Designing a minibinder against SigI

A glutamate stands out among the largely nonpolar strand residues of this site on SigI, an RNA polymerase sigma factor from Mycobacteriaceae. The binder was a 72-residue miniprotein that laid two helices across these strands and the neighbouring loops. Nothing was tested at the bench: the structures and all changes in binding came from computation.

Target sequence: MAGAAPAAVGVDAAEHRQVTDAFITACANGDLAALASVLDPSVWGVGTVLTDPALRQVNHGRHDVATNLLRYLGPGATVVSAAEPVLLAYDRRRLFAVVVLTIRDGLVLKIEATADPSARTQ

Starting binder sequence: SLAELLAEFVVVLNMWEEAVEAGSPAAKEIAKRLYKKLKKVFKKIAEEVNREMEEEEEEEEEEGGGGKNKNN

Predicted structure:
């Protein structure tokens, strides 16, 4: 029996939505402090480049993760929530990254970004 | 559907990361196949999203470009 579990509902779902909205807003505003404030102190992020998985990068800690996130997802990109826990990132109107968040205790613990750099014109 | 593609992406991503973390020769071969799948699913997501955005723009141009009033 194939078992994709449905997304959790109720209090956890609302908390995930609130954290996700805060994450998206901080990215849109380029607000490093706000972005860092929604990250777990033990947060880590992994970025994977679609065309070359050897370019996978891992970052640890609020400041390094937030700084790296703003480099790619800050103003100039448009980040939207698609389906928990997935966010989509667009450059103008082209999808360039799929971002998956893992949220624990109201904070983002892990960010997994898969990016297609050929979709960005810069 | 887009929701189904996103769910599949998360599953494949998790499996790929586990294989990468395991790192054995067998796990590396599994990771390679999972990465091909991840790339395929990513591209399907991009196609689906681009198509939905184009449809929404056409509806907005047909309707919202009308001079109803957007007046103040």
């Amino acid at each position: 029996m194939a078992g994709a579990a449905p997304a959790a509902v109720g209090v956890d779902a609302a908390e995930h939505r609130q954290v996700t909205d805060a994450f998206i807003t901080a990215c849109a505003n380029g607000d490093l402090a706000a972005l860092a404030s929604v990250l777990d102190p033990s947060v880590w992020g992994v970025g994977t480049v679609l065309t070359d998985p050897a370019l996978r990068q891992v970052n640890h800690g609020r400041h390094d993760v937030a700084t790296n996130l703003l480099r790619y997802l800050g103003p100039g990109a448009t980040v939207v929530s698609a389906a928990e826990p997935v966010l989509l990132a667009y450059d103008r109107r082209r999808l360039f990254a799929v971002v998956v968040l893992t949220i624990r205790d109201g904070l983002v613990l892990k960010i997994e970004a898969t990016a297609d750099p050929s979709a960005r014109t810069q | 559907s887009l929701a189904e593609l996103l769910a599949e992406f998360v599953v494949v991503l998790n499996m790929w990361e586990e294989a990468v973390e395991a790192g054995s020769p067998a796990a590396k071969e599994i990771a390679k196949r999972l990465y091909k799948k991840l790339k395929k699913v990513f591209k399907k997501i991009a196609e689906e999203v681009n198509r939905e955005m184009e449809e929404e723009e056409e509806e907005e141009e047909e309707e919202g470009g009308g001079g109803k009033n957007k007046n103040n």

In the starting design, the binder's first helix placed Phe9 against the target's Val98 and Thr114, Trp16 against its Thr48 and Arg56, and Leu13 and Glu17 beside that glutamate, Glu112. The second helix ran from the target's Leu50 and Pro53, across the strands, to its Tyr90 and Arg93. All substitutions below were in the binder, and each trial was built on and compared with the best design so far.

Trial 1. Phe9Asn + Ala46Lys made predicted binding much weaker. Binder Phe9 had rested on the target's Val98 and Thr114, and binder Ala46 on the target's Leu95. The variant could not be placed reliably, so its contacts were unknown. Both substitutions put polar groups against greasy surfaces, a plausible cost, but their shares could not be separated.

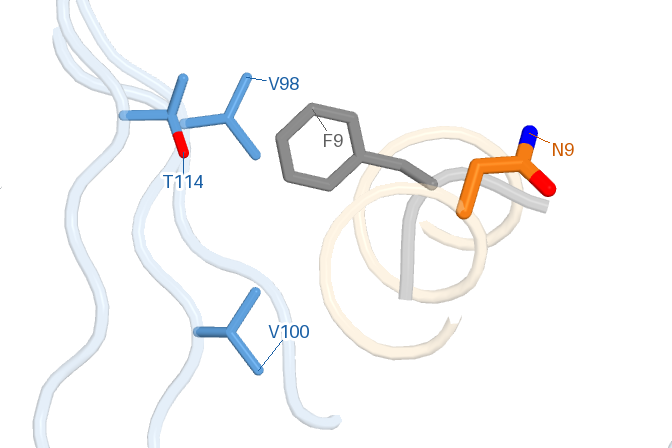
Phe9Asn near target Val98, Val100 and Thr114, with the variant laid onto the earlier pose, the old side chain in gray, the new one in orange and target residues in blue. The close-ups each come from a single predicted structure, whose polar contacts are dashed; the text goes by what most predictions agree on, which may be fewer bonds.

Trial 2. Tyr35Ser + Ala46Tyr was predicted to be strongly deleterious. Binder Tyr35 had packed against the target's Leu50 and Pro53 and hydrogen-bonded to the backbone of target Val49 and Leu50, whereas serine only grazed Pro53. The new Tyr46 stayed on target Leu95 and added a hydrogen bond to target Arg94. Elsewhere, binder Phe42 traded target Thr114 for Leu95, and binder Met53 left target Tyr90. Removing the ring at position 35 looked like the larger loss.

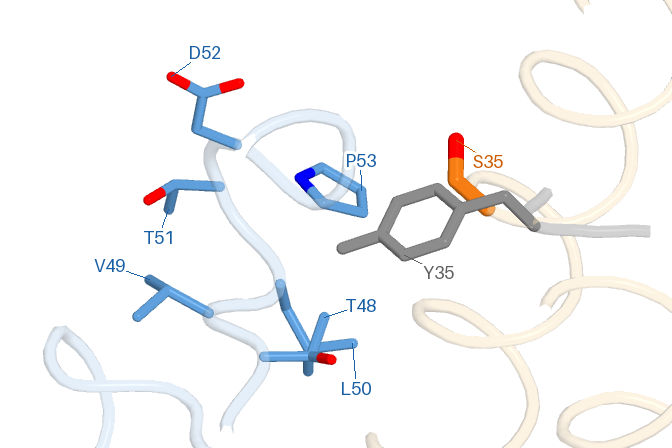
Tyr35Ser beside target Val49, Leu50 and Pro53.

Trial 3. Val10Gly + Glu17Pro was expected to reduce affinity sharply. Binder Val10 had only brushed the target's Val86 and Val100, and binder Glu17 had sat near the like charge of target Glu112. No dependable pose emerged. Glycine favors flexibility and proline lacks the backbone NH that a helix needs, so the pair may have disrupted the first helix itself.

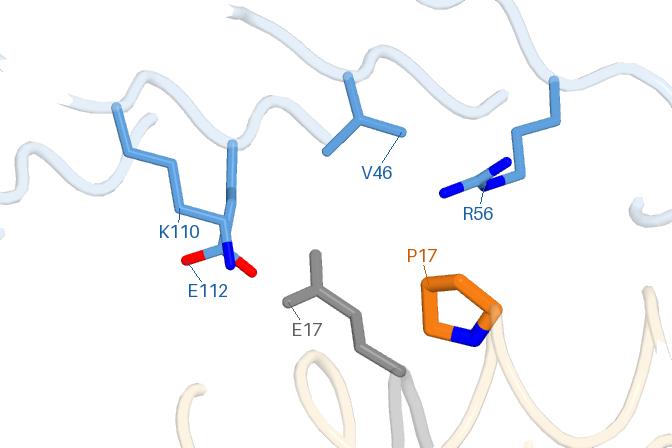
Glu17Pro with target Arg56, Lys110 and Glu112.

Trial 4. With Phe42Leu + Val49Ser, predicted binding was far weaker. Binder Phe42 had spanned the target's Leu50, Ala97, Val98, Thr114 and Asp116, while binder Val49 had leaned on target Tyr90. The variant's position on the target was uncertain. Each substitution took nonpolar surface from the second helix, and either could have loosened it.

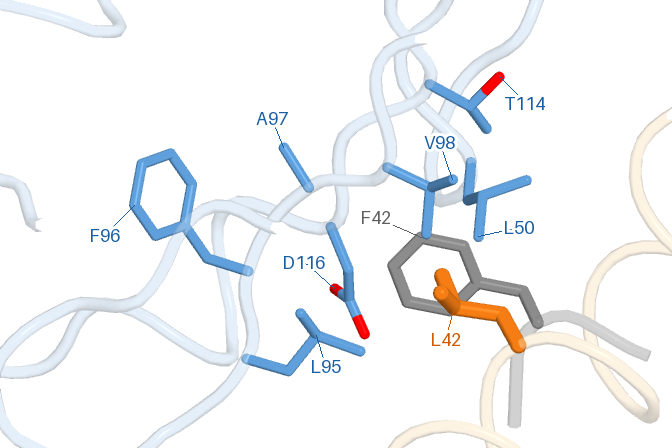
Phe42Leu with target Leu50, Ala97, Val98, Thr114 and Asp116.

Trial 5. Asn14Lys + Phe42Leu was also predicted to be highly deleterious. Binder Asn14 had scarcely reached target Glu112; lysine formed a salt bridge with it but came close to the positive charge of target Lys110. Leu42 kept the target's Leu50 and Val98 and lost Ala97, Thr114 and Asp116. Leucine seemed too small to cover what the flat ring had covered, although the lysine may have contributed to the drop.

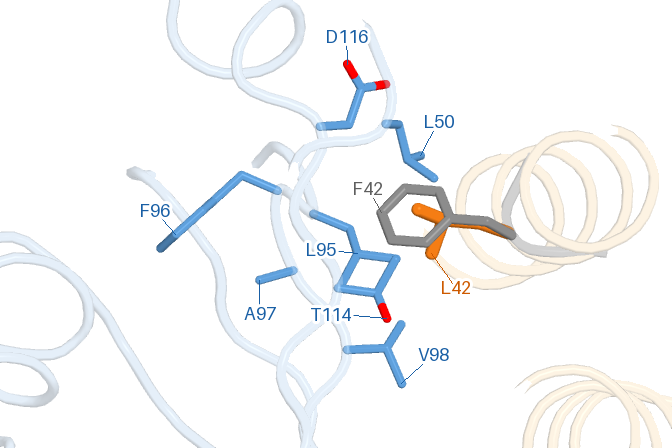
Phe42Leu among target Leu50, Ala97, Val98 and Thr114.

Trial 6. Predicted binding was weaker with Tyr35Asp + Val49Asn. Aspartate retained contact with target Pro53 but gave up the tyrosine's packing on target Leu50 and its backbone hydrogen bonds. Binder Asn49 still lay against target Tyr90 and now hydrogen-bonded to it, while binder Met53 lost that residue. A short, charged side chain was probably a poor partner for the leucine and proline, and the new hydrogen bond did not rescue the pair.

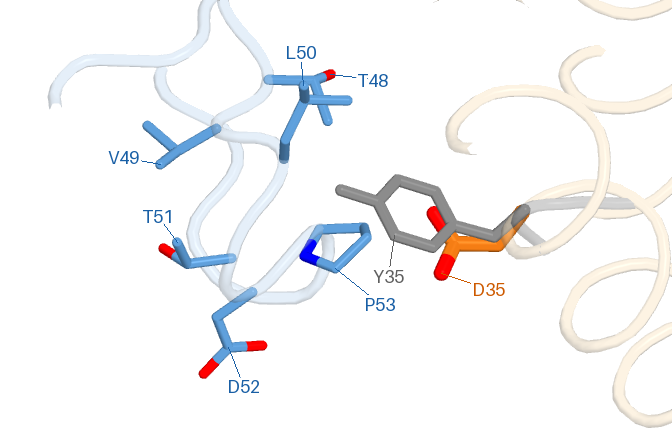
Tyr35Asp beside target Val49, Leu50 and Pro53.

Trial 7. Glu17Gln + Ala46Leu was expected to reduce affinity. Glutamine replaced the like-charge approach to target Glu112 with a hydrogen bond, and leucine packed on target Leu95 as alanine had. Both looked chemically reasonable, and the contacts did not account for the loss.

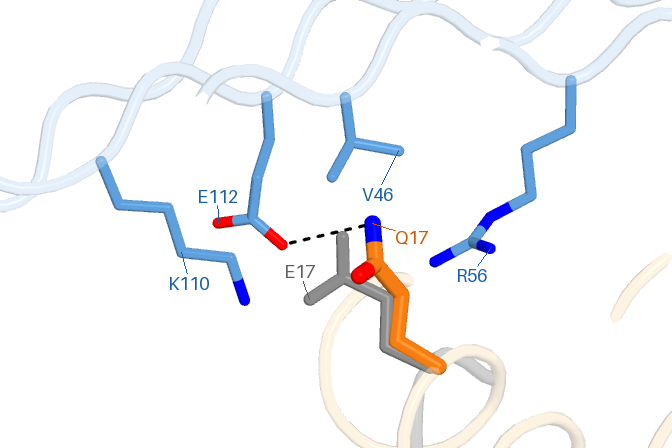
Glu17Gln with target Arg56, Lys110 and Glu112.

Trial 8. Lys39Asp + Phe42Tyr left predicted binding about the same. Binder Lys39 had packed on target Leu50, which the shorter aspartate hardly reached. Tyr42 kept the phenylalanine's contacts and added hydrogen bonds to the backbone of the target's Phe96 and Ala97. The site evidently had room for a ring with a hydroxyl, though a gain at one position might have masked a loss at the other. Neither substitution was kept.

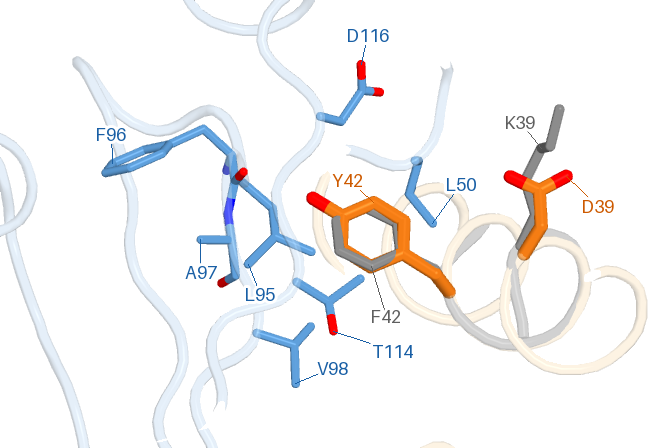
Phe42Tyr and Lys39Asp with target Leu50, Phe96, Ala97 and Val98.

Trial 9. Leu13Val + Phe42Gln was predicted to be deleterious. Binder Leu13 had packed on target Glu112, whereas valine only skimmed the target's Val100 and Glu112. Gln42 held the target's Leu50, Val98 and Thr114 and hydrogen-bonded to the Thr114 backbone, but lost Ala97 and Asp116. Binder Val10 picked up target Pro85. Thinner packing at both substituted positions was a likely explanation.

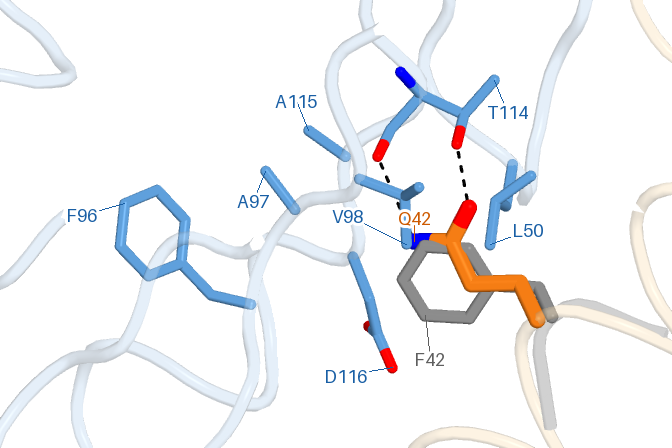
Phe42Gln with target Leu50, Val98 and Thr114.

Trial 10. Glu17Val + Phe42Ser weakened predicted binding severely, and the model found no convincing placement. Valine removed the charge near target Glu112, but offered no hydrogen bond and is a mediocre helix former. Serine was far too small to fill the space between the target's Leu50 and Val98. In light of the earlier trials, losing the ring was the likelier main cause.

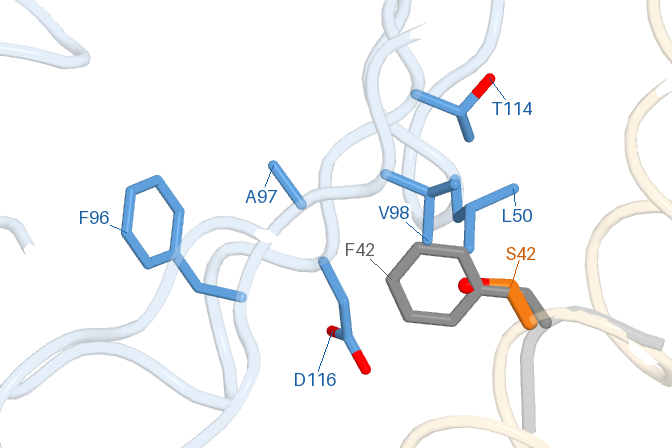
Phe42Ser with target Leu50, Ala97, Val98 and Thr114.

Trial 11. Ala46Tyr alone was predicted to be neutral and was not carried forward. Like alanine, tyrosine touched target Leu95, and it added a hydrogen bond to target Arg94, while binder Met53 lost target Tyr90. Position 46 could therefore accept a large side chain, which pointed to Tyr35Ser as the main source of the loss in trial 2.

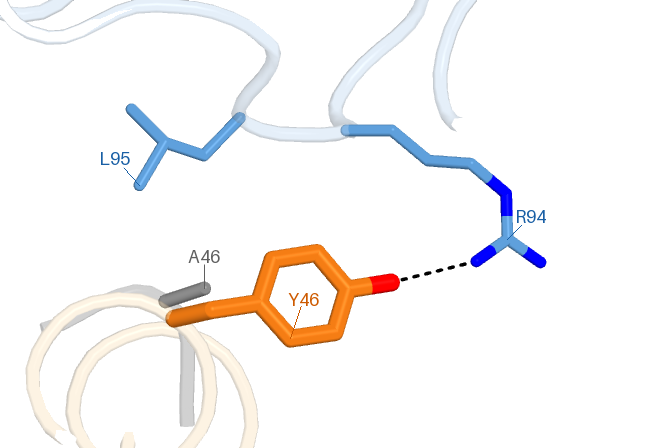
Ala46Tyr beside target Arg94 and Leu95.

Trial 12. Phe9Tyr was expected to leave affinity essentially unchanged. The ring stayed on target Val98, reached target Val100, and exchanged packing on target Thr114 for a hydrogen bond. Binder Tyr35 also gained contact with target Thr48. A hydroxyl must shed water to form such a bond, which may explain the even trade. Phe9 was retained.

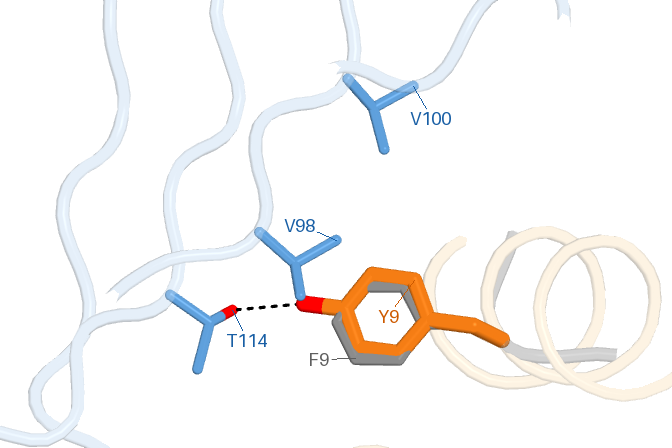
Phe9Tyr with target Val98, Val100 and Thr114.

Trial 13. For Leu6Phe + Phe42Gly, predicted binding was much weaker. Binder Leu6 had made glancing contact with the target's Ala82, Ala83, Val86 and Leu88. Without a trustworthy pose, the fit of the larger phenylalanine could not be judged. Glycine erased the widely connected side chain at position 42 and could also destabilize the helix, so it was the more probable cause.

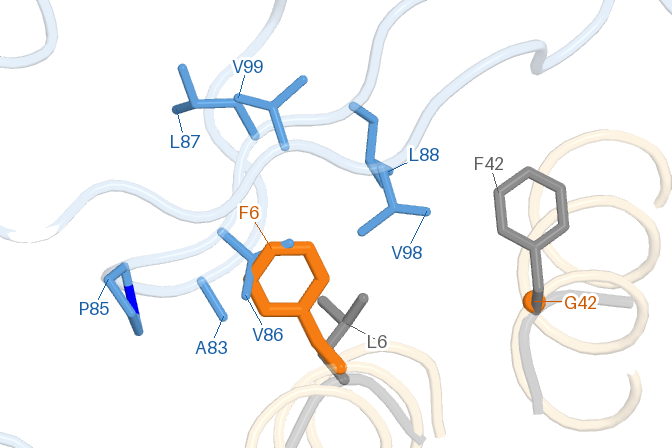
Leu6Phe and Phe42Gly laid onto the earlier pose, with target Ala83, Val86, Leu88 and Val98.

Trial 14. Lys39Arg made no appreciable difference to predicted binding. Arginine lay against target Leu50 just as lysine had. Both have a long aliphatic stem ending in a positive charge, so a similar result was chemically reasonable, and Lys39 stayed.

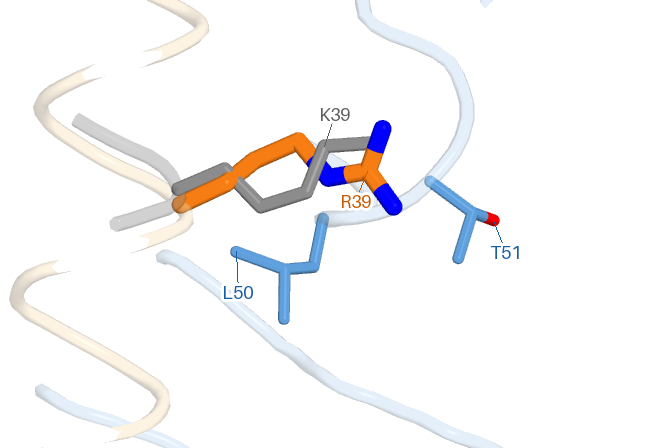
Lys39Arg beside target Leu50 and Thr51.

Trial 15. Tyr35Phe + Glu57Asp was expected to enhance affinity and became the best design so far. Phenylalanine gave up the hydrogen bonds to the backbone of target Val49 and Leu50, but kept the packing on the target's Leu50 and Pro53 and extended it to Thr48. Asp57 preserved the salt bridge to target Arg93 without the glutamate's packing, and binder Phe42 gained target Leu95. The ring at position 35 appeared to matter more than its hydroxyl, although neither substitution could be credited alone.

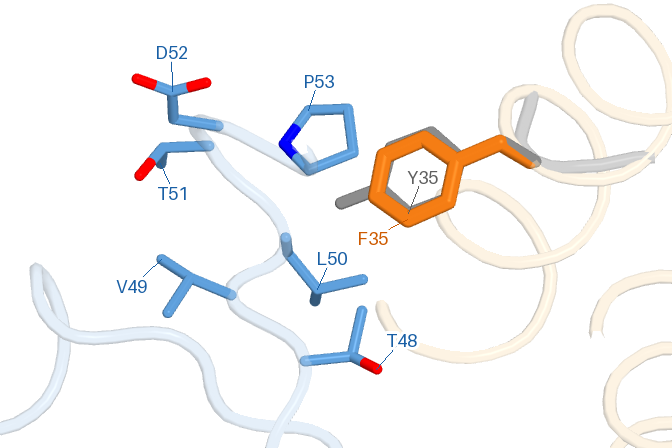
Tyr35Phe with target Thr48, Val49, Leu50 and Pro53.

Trial 16. Val20Ile + Phe35Ile was predicted to be deleterious. Neither valine nor isoleucine at binder position 20 made a lasting contact. Ile35 kept target Pro53 but lost Thr48 and Leu50; binder Phe42 also left target Thr114, and binder Val49 left target Leu95. Hydrophobicity alone seemed insufficient at position 35, where the branched side chain lacked the reach of a ring.

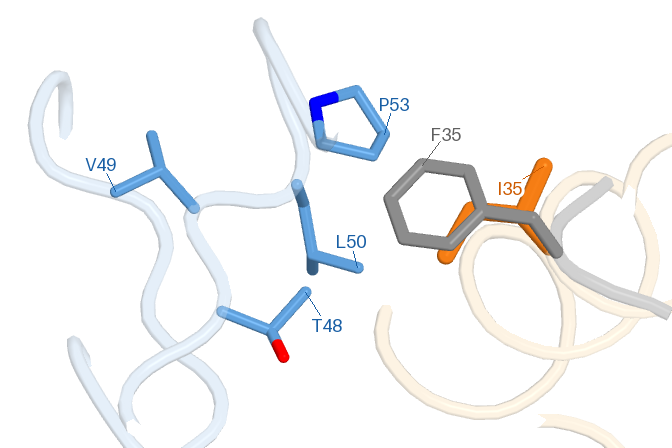
Phe35Ile with target Thr48, Leu50 and Pro53.

Trial 17. With Glu17Asn, predicted binding was stronger, and the substitution was carried forward. In the best design so far, binder Glu17 had formed a salt bridge with target Lys110 while lying close to target Glu112. Asparagine gave up that bridge and hydrogen-bonded to the target's Arg56 and Glu112. Binder Val20 gained packing on Arg56 and binder Glu21 a salt bridge to it, while binder Leu6 lost target Ala82. A short neutral amide probably suited this patch of mixed charges. Removing the charge may not have been the whole reason, since glutamine had not helped when paired with Ala46Leu.

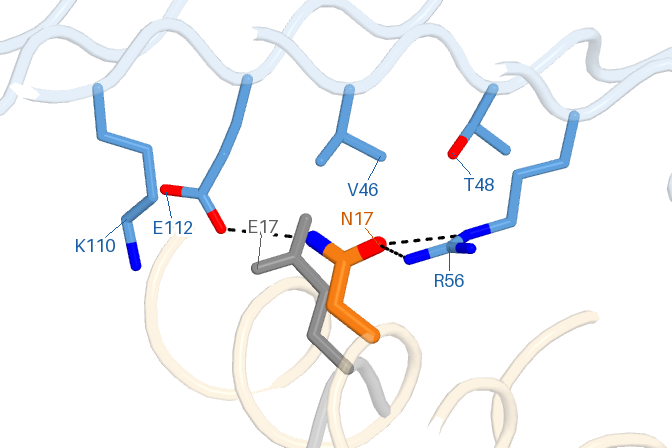
Glu17Asn with target Arg56, Lys110 and Glu112.

Trial 18. Leu13Asn + Glu52Gln was predicted to be beneficial, and both substitutions were kept. Binder Leu13 had packed against target Glu112, and asparagine hydrogen-bonded to it instead. Binder Phe9 gained target Val100, and binder Leu38 gained target Thr114. Position 52 had no persistent contact before or after. Giving the carboxylate a polar partner was the most direct explanation, but an indirect effect of removing the charge at position 52 remained possible.

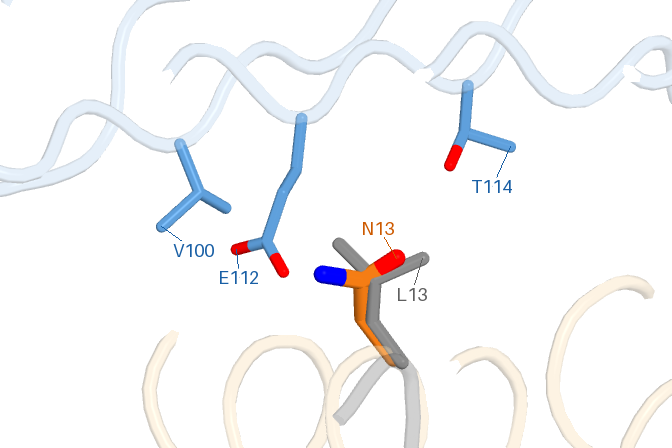
Leu13Asn with target Val100, Glu112 and Thr114.

Trial 19. Phe9Lys + Val20Tyr was expected to reduce affinity. Binder Phe9 had covered the target's Val98, Val100 and Thr114; lysine kept Val98 and hydrogen-bonded to Thr114 but lost Val100. Tyr20 packed on target Arg56 as valine had. New contacts from binder Asn13 to target Thr114 and from binder Leu38 to target Leu50 did not compensate. Replacing a ring with a flexible, charged chain over the valines was the likelier cost, though it was not tested alone.

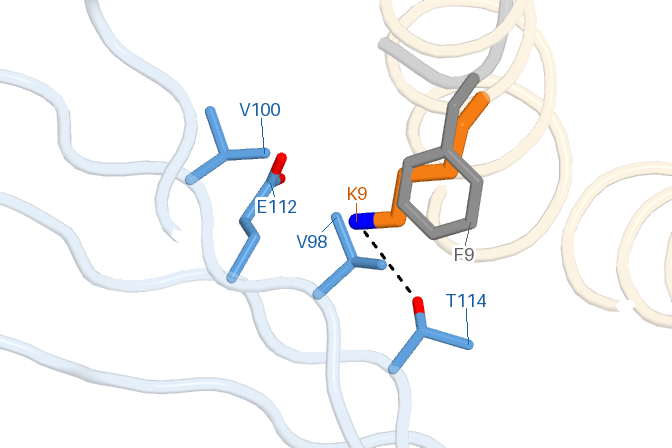
Phe9Lys with target Val98, Val100, Glu112 and Thr114.

The best design overall was the one from trial 18, carrying Leu13Asn + Glu17Asn + Tyr35Phe + Glu52Gln + Glu57Asp. Its predicted binding was far stronger than that of the starting design, and its interface was modelled with confidence.

Final binder sequence: SLAELLAEFVVVNNMWNEAVEAGSPAAKEIAKRLFKKLKKVFKKIAEEVNRQMEEEDEEEEEEGGGGKNKNN

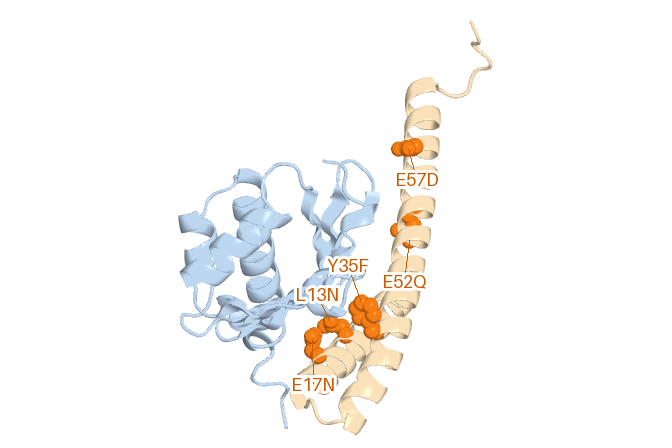
The final complex, with the target in pale blue, the binder in pale orange and the side chains that differ from the start as orange spheres.

The predictions favored aromatic rings at three binder positions: Phe42 between the target's Leu50 and the strand residues around Val98, Phe35 against the target's Thr48, Leu50 and Pro53, and Phe9 over the target's Val98, Val100 and Thr114. Tyrosine was tolerated at position 9 and, alongside Lys39Asp, at position 42. Every variant that lost one of these rings had weaker predicted binding, although each carried a second substitution.

Near the target's Glu112 and Arg56, the predictions favored short neutral amides, most clearly binder Asn17, which hydrogen-bonded to Arg56 in the final model, and probably binder Asn13, which bonded to Glu112. Binder Trp16 and Glu21 also engaged Arg56 but were never varied. At the far end, binder Val49 and Met53 packed on target Tyr90, and an acidic residue at position 57 paired with target Arg93. Positions 39 and 46 accepted some changes without predicted gain. The predictions argued against glycine or proline in the first helix, a negative charge beside target Glu112, and giving up ring packing for an extra hydrogen bond.